# Designing a minibinder against a halobacterial N-acetyltransferase

The target is a protein N-acetyltransferase of the RimJ/RimL family from Halobacteria, or possibly one domain of it.

Target sequence: MPGPVFLTGDDVTLRTVERDDLDFLQRNRNHPAVRRWMPRVQPENREQLEADFEGYMSDTGGVNLLACVDGDAVGFCSLFDVNHDSGRAELAAWVTPDAQGAGYGTEAAELLVEYAFAERRLHRLVAGALATNEPSRAGLETLGFVEEGRQRDQYFVDGEYVDRVLYGLLESEWRNGAS

Its binding site comprises a strand near the N-terminus, neighboring loops, and helical surfaces later in the chain. The binder is a 94-residue miniprotein.

Starting binder sequence: SYRSLHPPPYVDNPDDPAYLEELRAKIVKHAVAFARDYGLDEDEARRRVEAARTFDELVEAYVAVYGSVEGASATVYIYYRGDKLVLIVRVDWR

Computed backbone of the complex, before any changes:
Amino acid sequence: MPGPVFLTGDDVTLRTVERDDLDFLQRNRNHPAVRRWMPRVQPENREQLEADFEGYMSDTGGVNLLACVDGDAVGFCSLFDVNHDSGRAELAAWVTPDAQGAGYGTEAAELLVEYAFAERRLHRLVAGALATNEPSRAGLETLGFVEEGRQRDQYFVDGEYVDRVLYGLLESEWRNGAS
Amino acid sequence: SYRSLHPPPYVDNPDDPAYLEELRAKIVKHAVAFARDYGLDEDEARRRVEAARTFDELVEAYVAVYGSVEGASATVYIYYRGDKLVLIVRVDWR
Repeated sequence: MPGPVFLTGDDVTLRTVERDDLDFLQRNRNHPAVRRWMPRVQPENREQLEADFEGYMSDTGGVNLLACVDGDAVGFCSLFDVNHDSGRAELAAWVTPDAQGAGYGTEAAELLVEYAFAERRLHRLVAGALATNEPSRAGLETLGFVEEGRQRDQYFVDGEYVDRVLYGLLESEWRNGAS
Repeated sequence: SYRSLHPPPYVDNPDDPAYLEELRAKIVKHAVAFARDYGLDEDEARRRVEAARTFDELVEAYVAVYGSVEGASATVYIYYRGDKLVLIVRVDWR
């Protein structure tokens, strides 16, 4: 069961990750419709999920939240690789198979972007997506992320090498695009 | 509390009736959803927001709905991204 609300948007709330949420995380991080876009090829047992909870999900250096709709968890989002000396962090999100296609991942990202710039004094956010991940790329572009490069054959997915597309967003671009 | 992210160049009057109508509708939706989640009176939350007549009153009414839950307070971010009105609330817990 997700923790208290931290951020609220139109349809999505971002809530704290609690130990009782590890079954949800384990099930979805192992699900083909989720893990292929990360990408993740290794299975994850409960001990690995417990280690992530005790580690990066509880580390004050990053931000790790469940995306929820009507009180039910539908995804996960995170600010990680935070560099406060340069004011930079990376953003990632995923959505459960049944909730994909409704814009929830984009809304979760929107909430984290505003939080990152308004409250964490970050200057720049980065994100990556598989070149073949058209929904994620469209969501990033809708939020004003700018393509900055392409890592050729970065991942091996479904029997083929796939590029990773790199995106960046500056705080000033977010504020100017916010109208 | 409120942090305005509406750049002055295109929102000349935060009490403009068309702007307030769109904002009120969005705030009512958020307030009712929060009231439902935390066992507050949904009709009272709706009425409180609907009674507000200015931008400041709308934001204050909305923040007060969050303040009805012990330990909760809210900071509201309101802006346009393109033609979409965006309302984001950060909830603080004591």

All structures and binding outcomes here are computed, not measured. Each round makes a substitution in the incumbent, the best design so far, and only a predicted improvement is carried forward.

## Round 1: Y80N

Binder Tyr80, on strand 2, rests against target Ser179 and shares a backbone hydrogen bond with it. With Y80N, the complex is predicted to hold about as well as before, so the incumbent stays. Asparagine keeps the hydrogen bond and loses the packing, suggesting that the ring adds little.

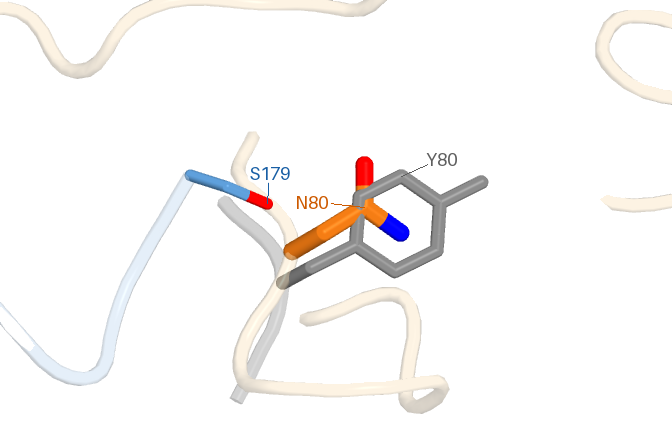
Y80N beside target Ser179, with the old side chain gray, the new one orange and the target blue. Dashes in these pictures mark polar contacts in a single prediction; the discussion ignores those that don't recur across predictions.

## Round 2: H30R

On binder helix 1, His30 lies against target Gly9 and Asp10, hydrogen bonding to the latter. The H30R change seems to help predicted binding, and the variant becomes the incumbent.

Arginine forms a salt bridge with Asp10 and hydrogen bonds to the backbone of target Thr8 and Gly9. Its reach and positive charge probably suit this acidic loop, although binder Lys26 stops packing against Asp10.

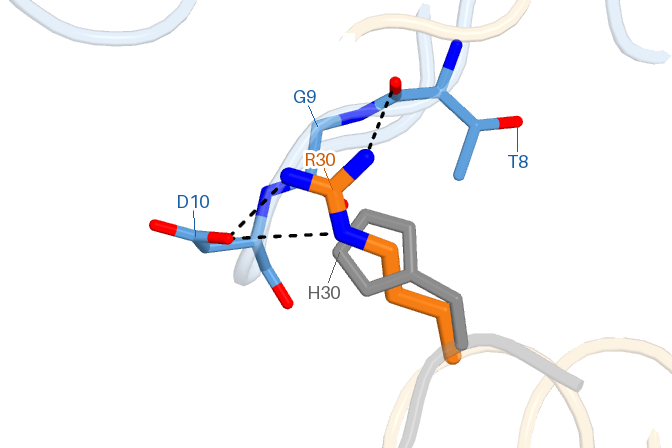
H30R with target Thr8, Gly9 and Asp10.

## Round 3: I88P

Binder Ile88, on strand 3, contacts Leu111 and Glu114 of a target helix. Carrying I88P, the binder is predicted to bind far worse than the incumbent. No reliable bound arrangement emerges. Proline lacks an amide hydrogen and restricts the backbone, so it may distort the strand that pairs with the target.

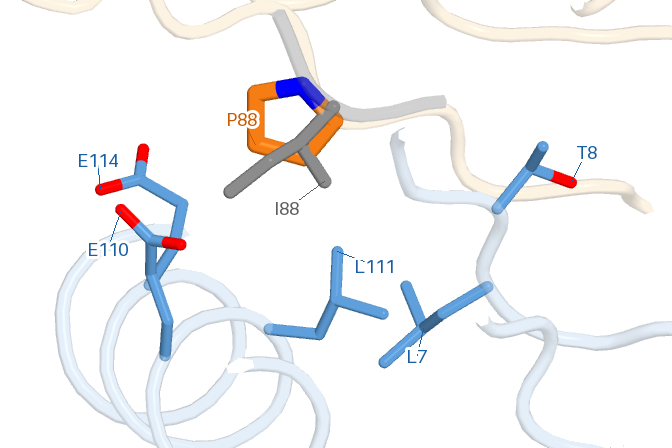
I88P among target Leu7, Thr8, Leu111 and Glu114.

## Round 4: L5W

Leu5, in a binder loop, touches target Ala118. For the L5W variant, computed binding is on par with that of the incumbent, which stays. Tryptophan finds no lasting contact. Elsewhere, binder His6 leaves target Arg175, while binder Arg81 gains a hydrogen bond to the backbone of target Thr142. These changes may be minor or may offset one another.

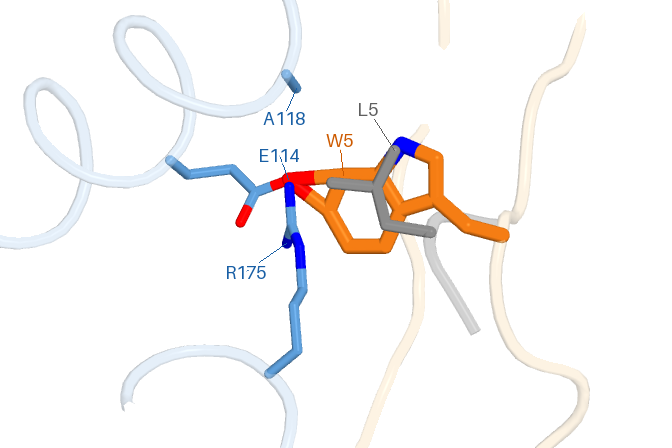
L5W near target Glu114, Ala118 and Arg175.

## Round 5: R81L

Binder Arg81, on strand 2, forms a salt bridge with target Glu110 and leans on target Trp174. If R81L is engineered into this binder, the target is expected to find it a far looser partner.

Leucine trades these interactions for contact with target Ala178, and binder Tyr77 loses its packing against target Glu119. Removing a positive charge from an acidic neighborhood is a likely cause.

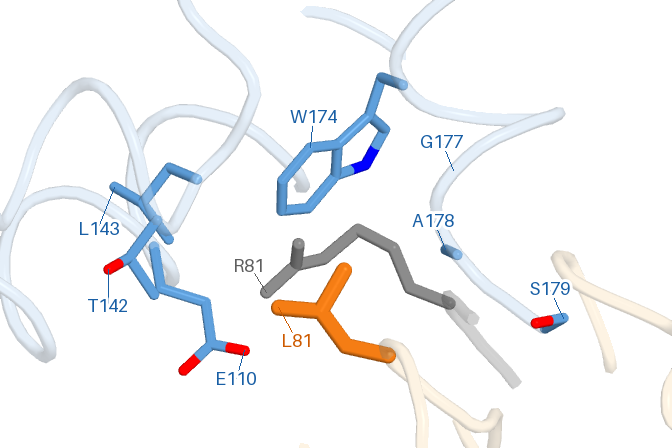
R81L with target residues including Glu110, Trp174 and Ala178.

## Round 6: L87D

Leu87, on binder strand 3, only grazes target Thr8 and Gly9. L87D makes predicted binding much weaker. The binder's placement becomes uncertain, which such faint contacts do not explain. Leucine may support the binder's own fold, in a setting poorly suited to a charged aspartate.

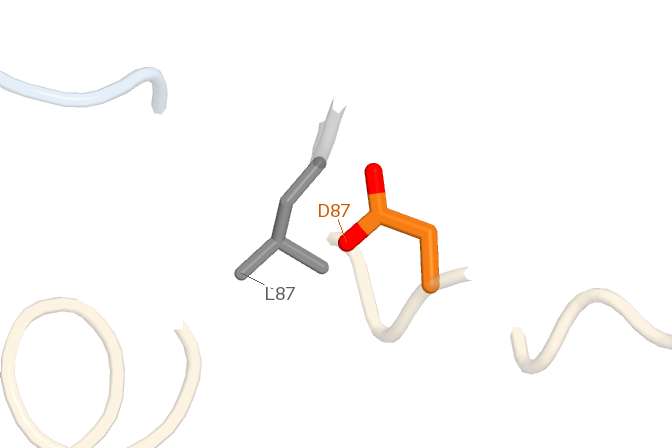
L87D, with the variant superimposed on the earlier design's pose.

## Round 7: R90K

Binder Arg90, on strand 3, lies against target Phe6, Leu7 and Glu119, forming a salt bridge with the glutamate. After R90K, the modelled complex is about as stable as before, and arginine is retained. Lysine preserves these interactions and also touches target Tyr115, so either long, positive side chain appears to serve.

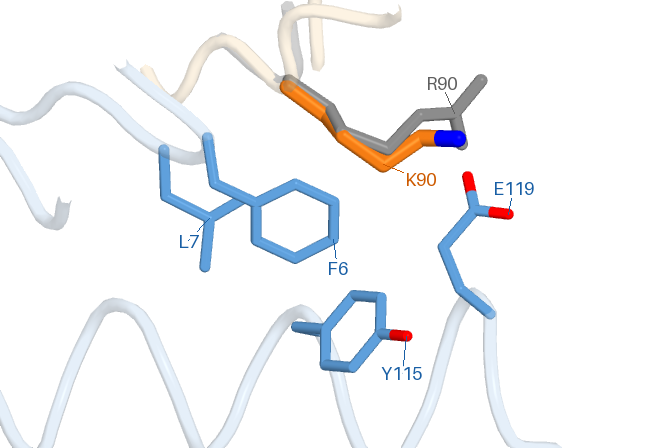
R90K with target Phe6, Leu7, Tyr115 and Glu119.

## Round 8: Y77A

Tyr77, on binder strand 2, covers target Glu114, Ala118 and Glu119 and hydrogen bonds to Glu119. The Y77A change seems to hurt binding in the prediction. Alanine merely brushes Glu114, and its methyl group is probably too short to span the gap to the target helix.

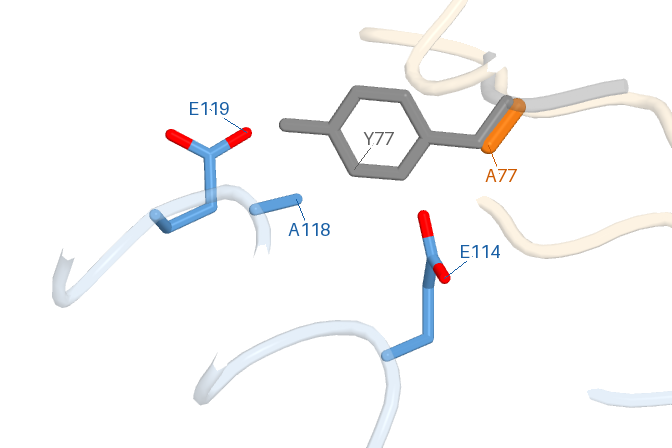
Y77A facing target Glu114, Ala118 and Glu119.

## Round 9: R90N

Binder Arg90 combines packing along target Phe6 and Leu7 with a salt bridge to target Glu119. Carrying R90N, the binder is computed to bind far worse than the incumbent.

Asparagine touches Leu7 and hydrogen bonds to Glu119, but the salt bridge and Phe6 contact disappear. Together with the tolerance of lysine, this suggests a need for length, positive charge or both.

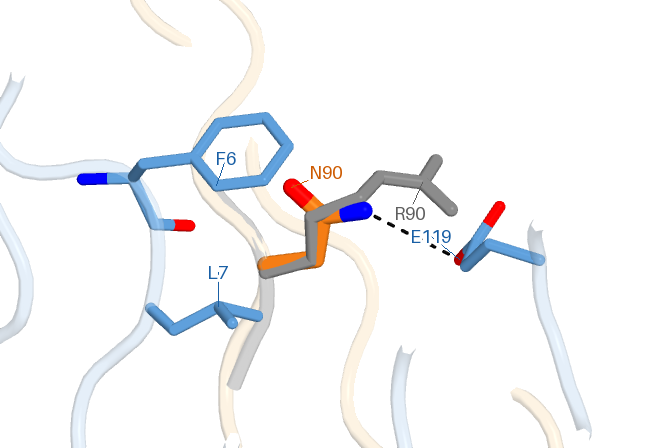
R90N with target Phe6, Leu7 and Glu119.

## Round 10: L87G

This substitution removes the side chain of binder Leu87, a residue that skims target Thr8 and Gly9. The L87G variant's predicted binding is far weaker than the incumbent's. As with aspartate, its position on the target is unresolved. Both replacements remove hydrophobic bulk and are poor strand formers, which points to a structural role for leucine.

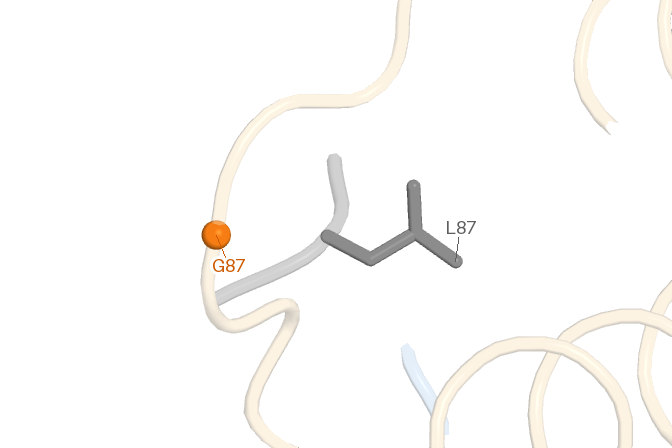
L87G, with the variant overlaid on the earlier design's pose.

## Round 11: R30L

From helix 1, binder Arg30 pairs with target Asp10 and hydrogen bonds to the backbone of target Thr8 and Gly9. If R30L is introduced, the target is predicted to hold the binder much more loosely.

Leucine touches Asp10, and binder Tyr79 gains contact with target Trp174. However, leucine's side chain cannot hydrogen bond as histidine and arginine do, so polar interactions probably matter here.

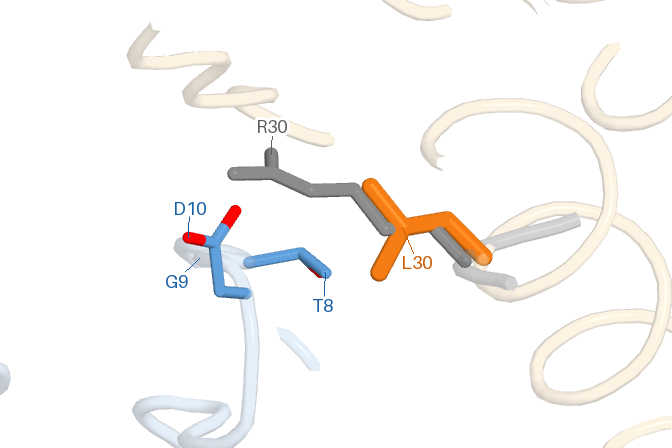
R30L beside target Thr8, Gly9 and Asp10.

## Round 12: Y77R

Binder Tyr77 spans target Glu114, Ala118 and Glu119, with a hydrogen bond to the last. Y77R makes modelled binding little different, and tyrosine stays.

Arginine keeps the Ala118 contact and forms a salt bridge with Glu114, but approaches the like charge of target Arg175. Gains and losses may balance. Unlike alanine, both large residues reach well onto the helix.

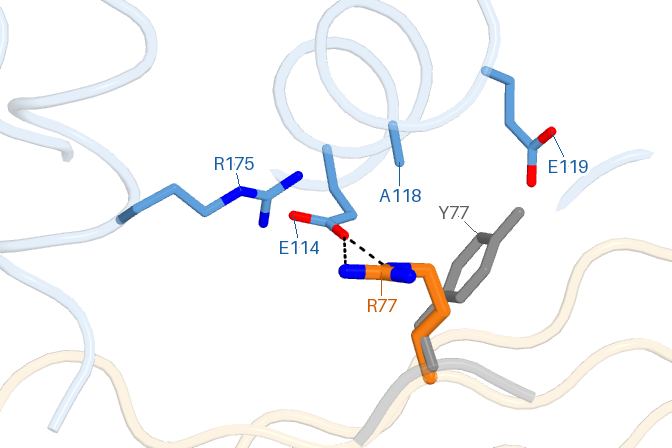
Y77R with target Glu114, Ala118, Glu119 and Arg175.

## Round 13: R81Y

Binder Arg81 engages target Glu110 through charge and target Trp174 through packing. Owing to R81Y, the complex is predicted to weaken.

Tyrosine contacts target Trp174, Gly177 and Ala178 and hydrogen bonds to the backbone of target Leu143. These contacts may partly compensate for the missing salt bridge, which would explain why the loss is smaller than with leucine.

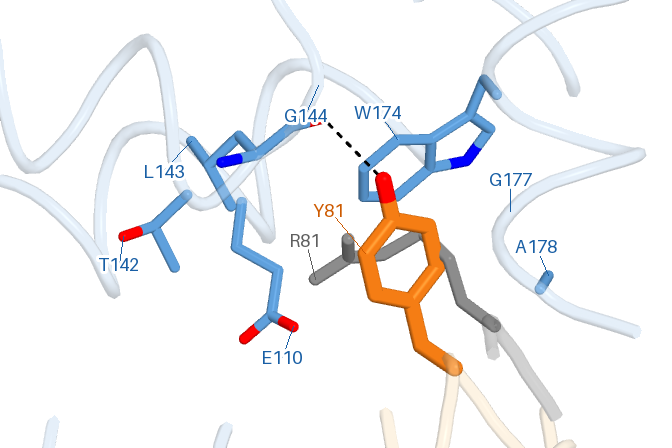
R81Y among target Glu110, Leu143, Trp174, Gly177 and Ala178.

## Round 14: V89H

Val89, on binder strand 3, pairs backbone to backbone with target Thr8. The V89H change seems to hurt computed binding severely. The variant cannot be placed dependably on the target. Although the original hydrogen bond uses only the backbone, β-branched valine may hold the strand in shape better than the larger, more polar histidine.

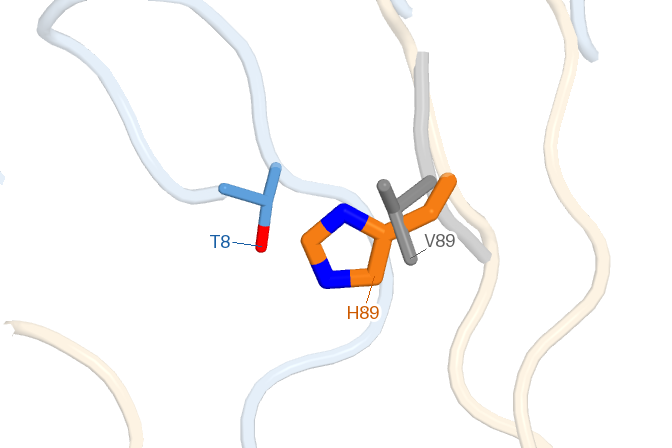
V89H opposite target Thr8.

## Round 15: Y66N

Binder Tyr66, on helix 3, makes only glancing contact with target Thr8. Carrying Y66N, the binder is expected to bind worse than the incumbent.

Asparagine has no persistent target contact. Binder Arg30 loses its hydrogen bond to Thr8, and binder Tyr38 its packing against target Val5, though binder Lys29 gains a hydrogen bond to the backbone of target Asp10. The ring at position 66 may therefore help position other interface residues.

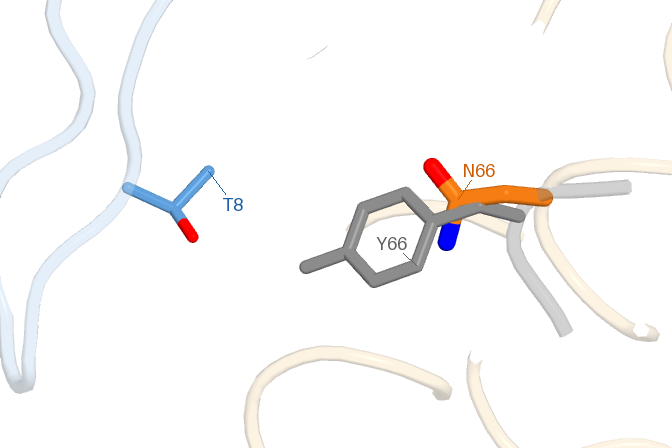
Y66N near target Thr8.

## Round 16: K84I

Lys84, on binder strand 3, forms a salt bridge with target Glu110. For the K84I variant, predicted binding is weaker than that of the incumbent. Isoleucine makes no sustained contact with the target. As at binder position 81, the loss of a positive partner for Glu110 is the likely reason.

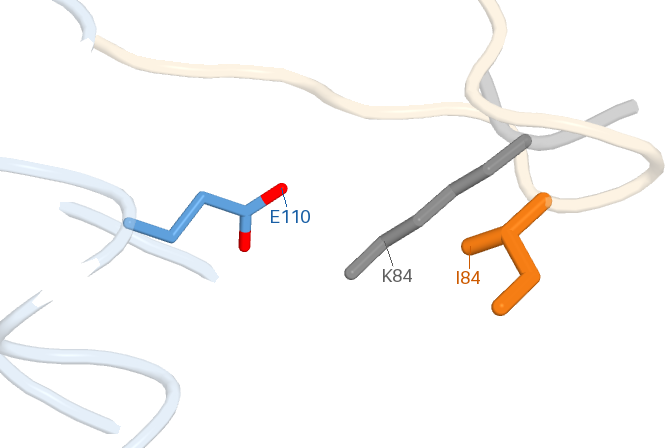
K84I with target Glu110.

## Round 17: I88W

Binder Ile88 projects from strand 3 onto target Leu111 and Glu114. If I88W is built in, the target is predicted to find the binder a tighter partner, and this variant becomes the incumbent.

Tryptophan leaves Leu111 but spreads across target Leu7, Glu114, Tyr115, Ala118 and Glu119. Its broad ring probably fills the space between the target's strand and helix more completely, without proline's backbone restrictions.

New salt bridges join binder Arg36 to target Asp70 and binder Arg81 to target Glu114. Meanwhile, binder Arg30 loses its hydrogen bond to target Thr8, and binder Tyr77 and Tyr79 lose packing against Ala118 and Glu114, respectively.

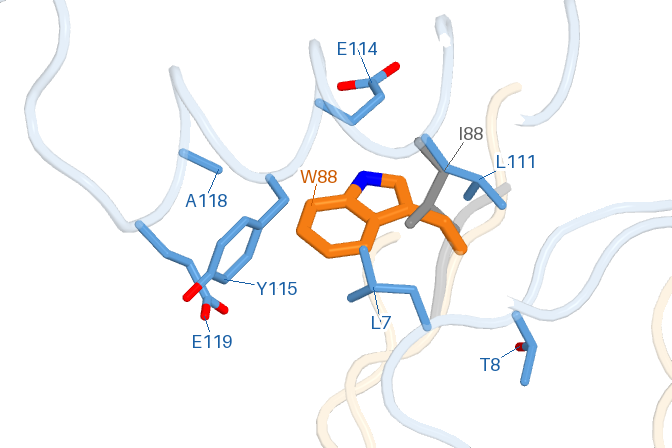
I88W among target Leu7, Leu111, Glu114, Tyr115, Ala118 and Glu119.

## Round 18: V11K

Val11 sits in a binder loop, with no consistent target contact. V11K makes predicted binding stronger and is carried forward.

Lysine has no consistent contact either. Elsewhere, binder Lys29 gains a salt bridge with target Asp10, and binder Tyr77 and Tyr79 recover their lost packing. Binder Arg36 loses its bridge to target Asp70, and binder Trp88 its contact with target Glu119. The contacts offer no direct explanation, though added positive charge may favor an acidic target from a distance.

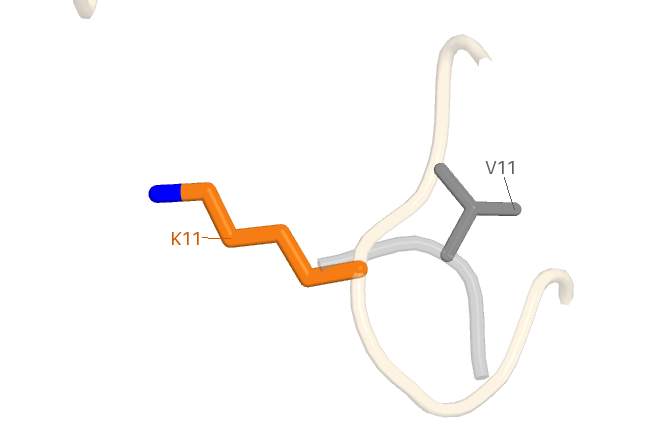
V11K, with no target residue close enough to be drawn.

## The V11K/H30R/I88W design

The best design overall carries V11K/H30R/I88W. It is predicted to bind far better than the starting binder, and its interface is modelled with confidence.

Final binder sequence: SYRSLHPPPYKDNPDDPAYLEELRAKIVKRAVAFARDYGLDEDEARRRVEAARTFDELVEAYVAVYGSVEGASATVYIYYRGDKLVLWVRVDWR

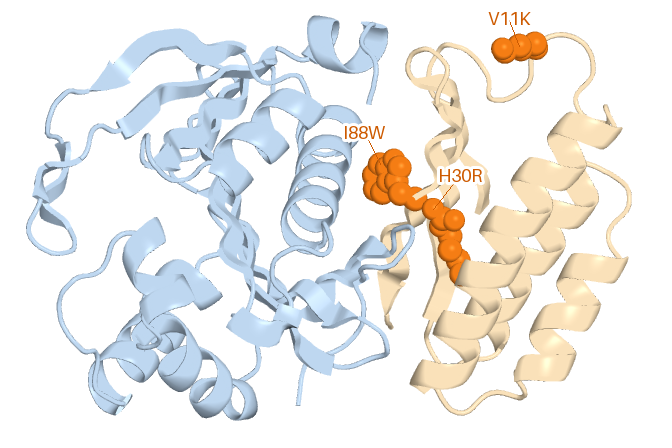
The whole final complex, with the target pale blue, the binder pale orange and side chains that differ from the start as orange spheres.

## What this target wants from a binder

The predictions favor a well-formed binder strand 3, with Val89 and Val91 pairing to the backbone of target Thr8 and Phe6. Binder Tyr38 and Trp93 add hydrogen bonds to the backbone of target Val5, though neither is tested by substitution. Against the target helix, binder position 88 does best with tryptophan among the residues tried, and position 77 favors a long side chain with a polar end, tyrosine or arginine.

Around this packing, the predictions favor positive side chains facing the target's acids: binder Arg30 at target Asp10, binder Arg81 and Lys84 at target Glu110, and arginine or lysine at binder position 90 for target Glu119. Lysine is also favored at binder position 11, for less certain reasons.

They disfavor neutralizing the binder's charges at positions 30, 81, 84 and 90, trimming Tyr77 to alanine, and placing proline at 88 or histidine at 89. They also favor keeping binder Leu87 and Tyr66, which scarcely meet the target but probably support the residues that do.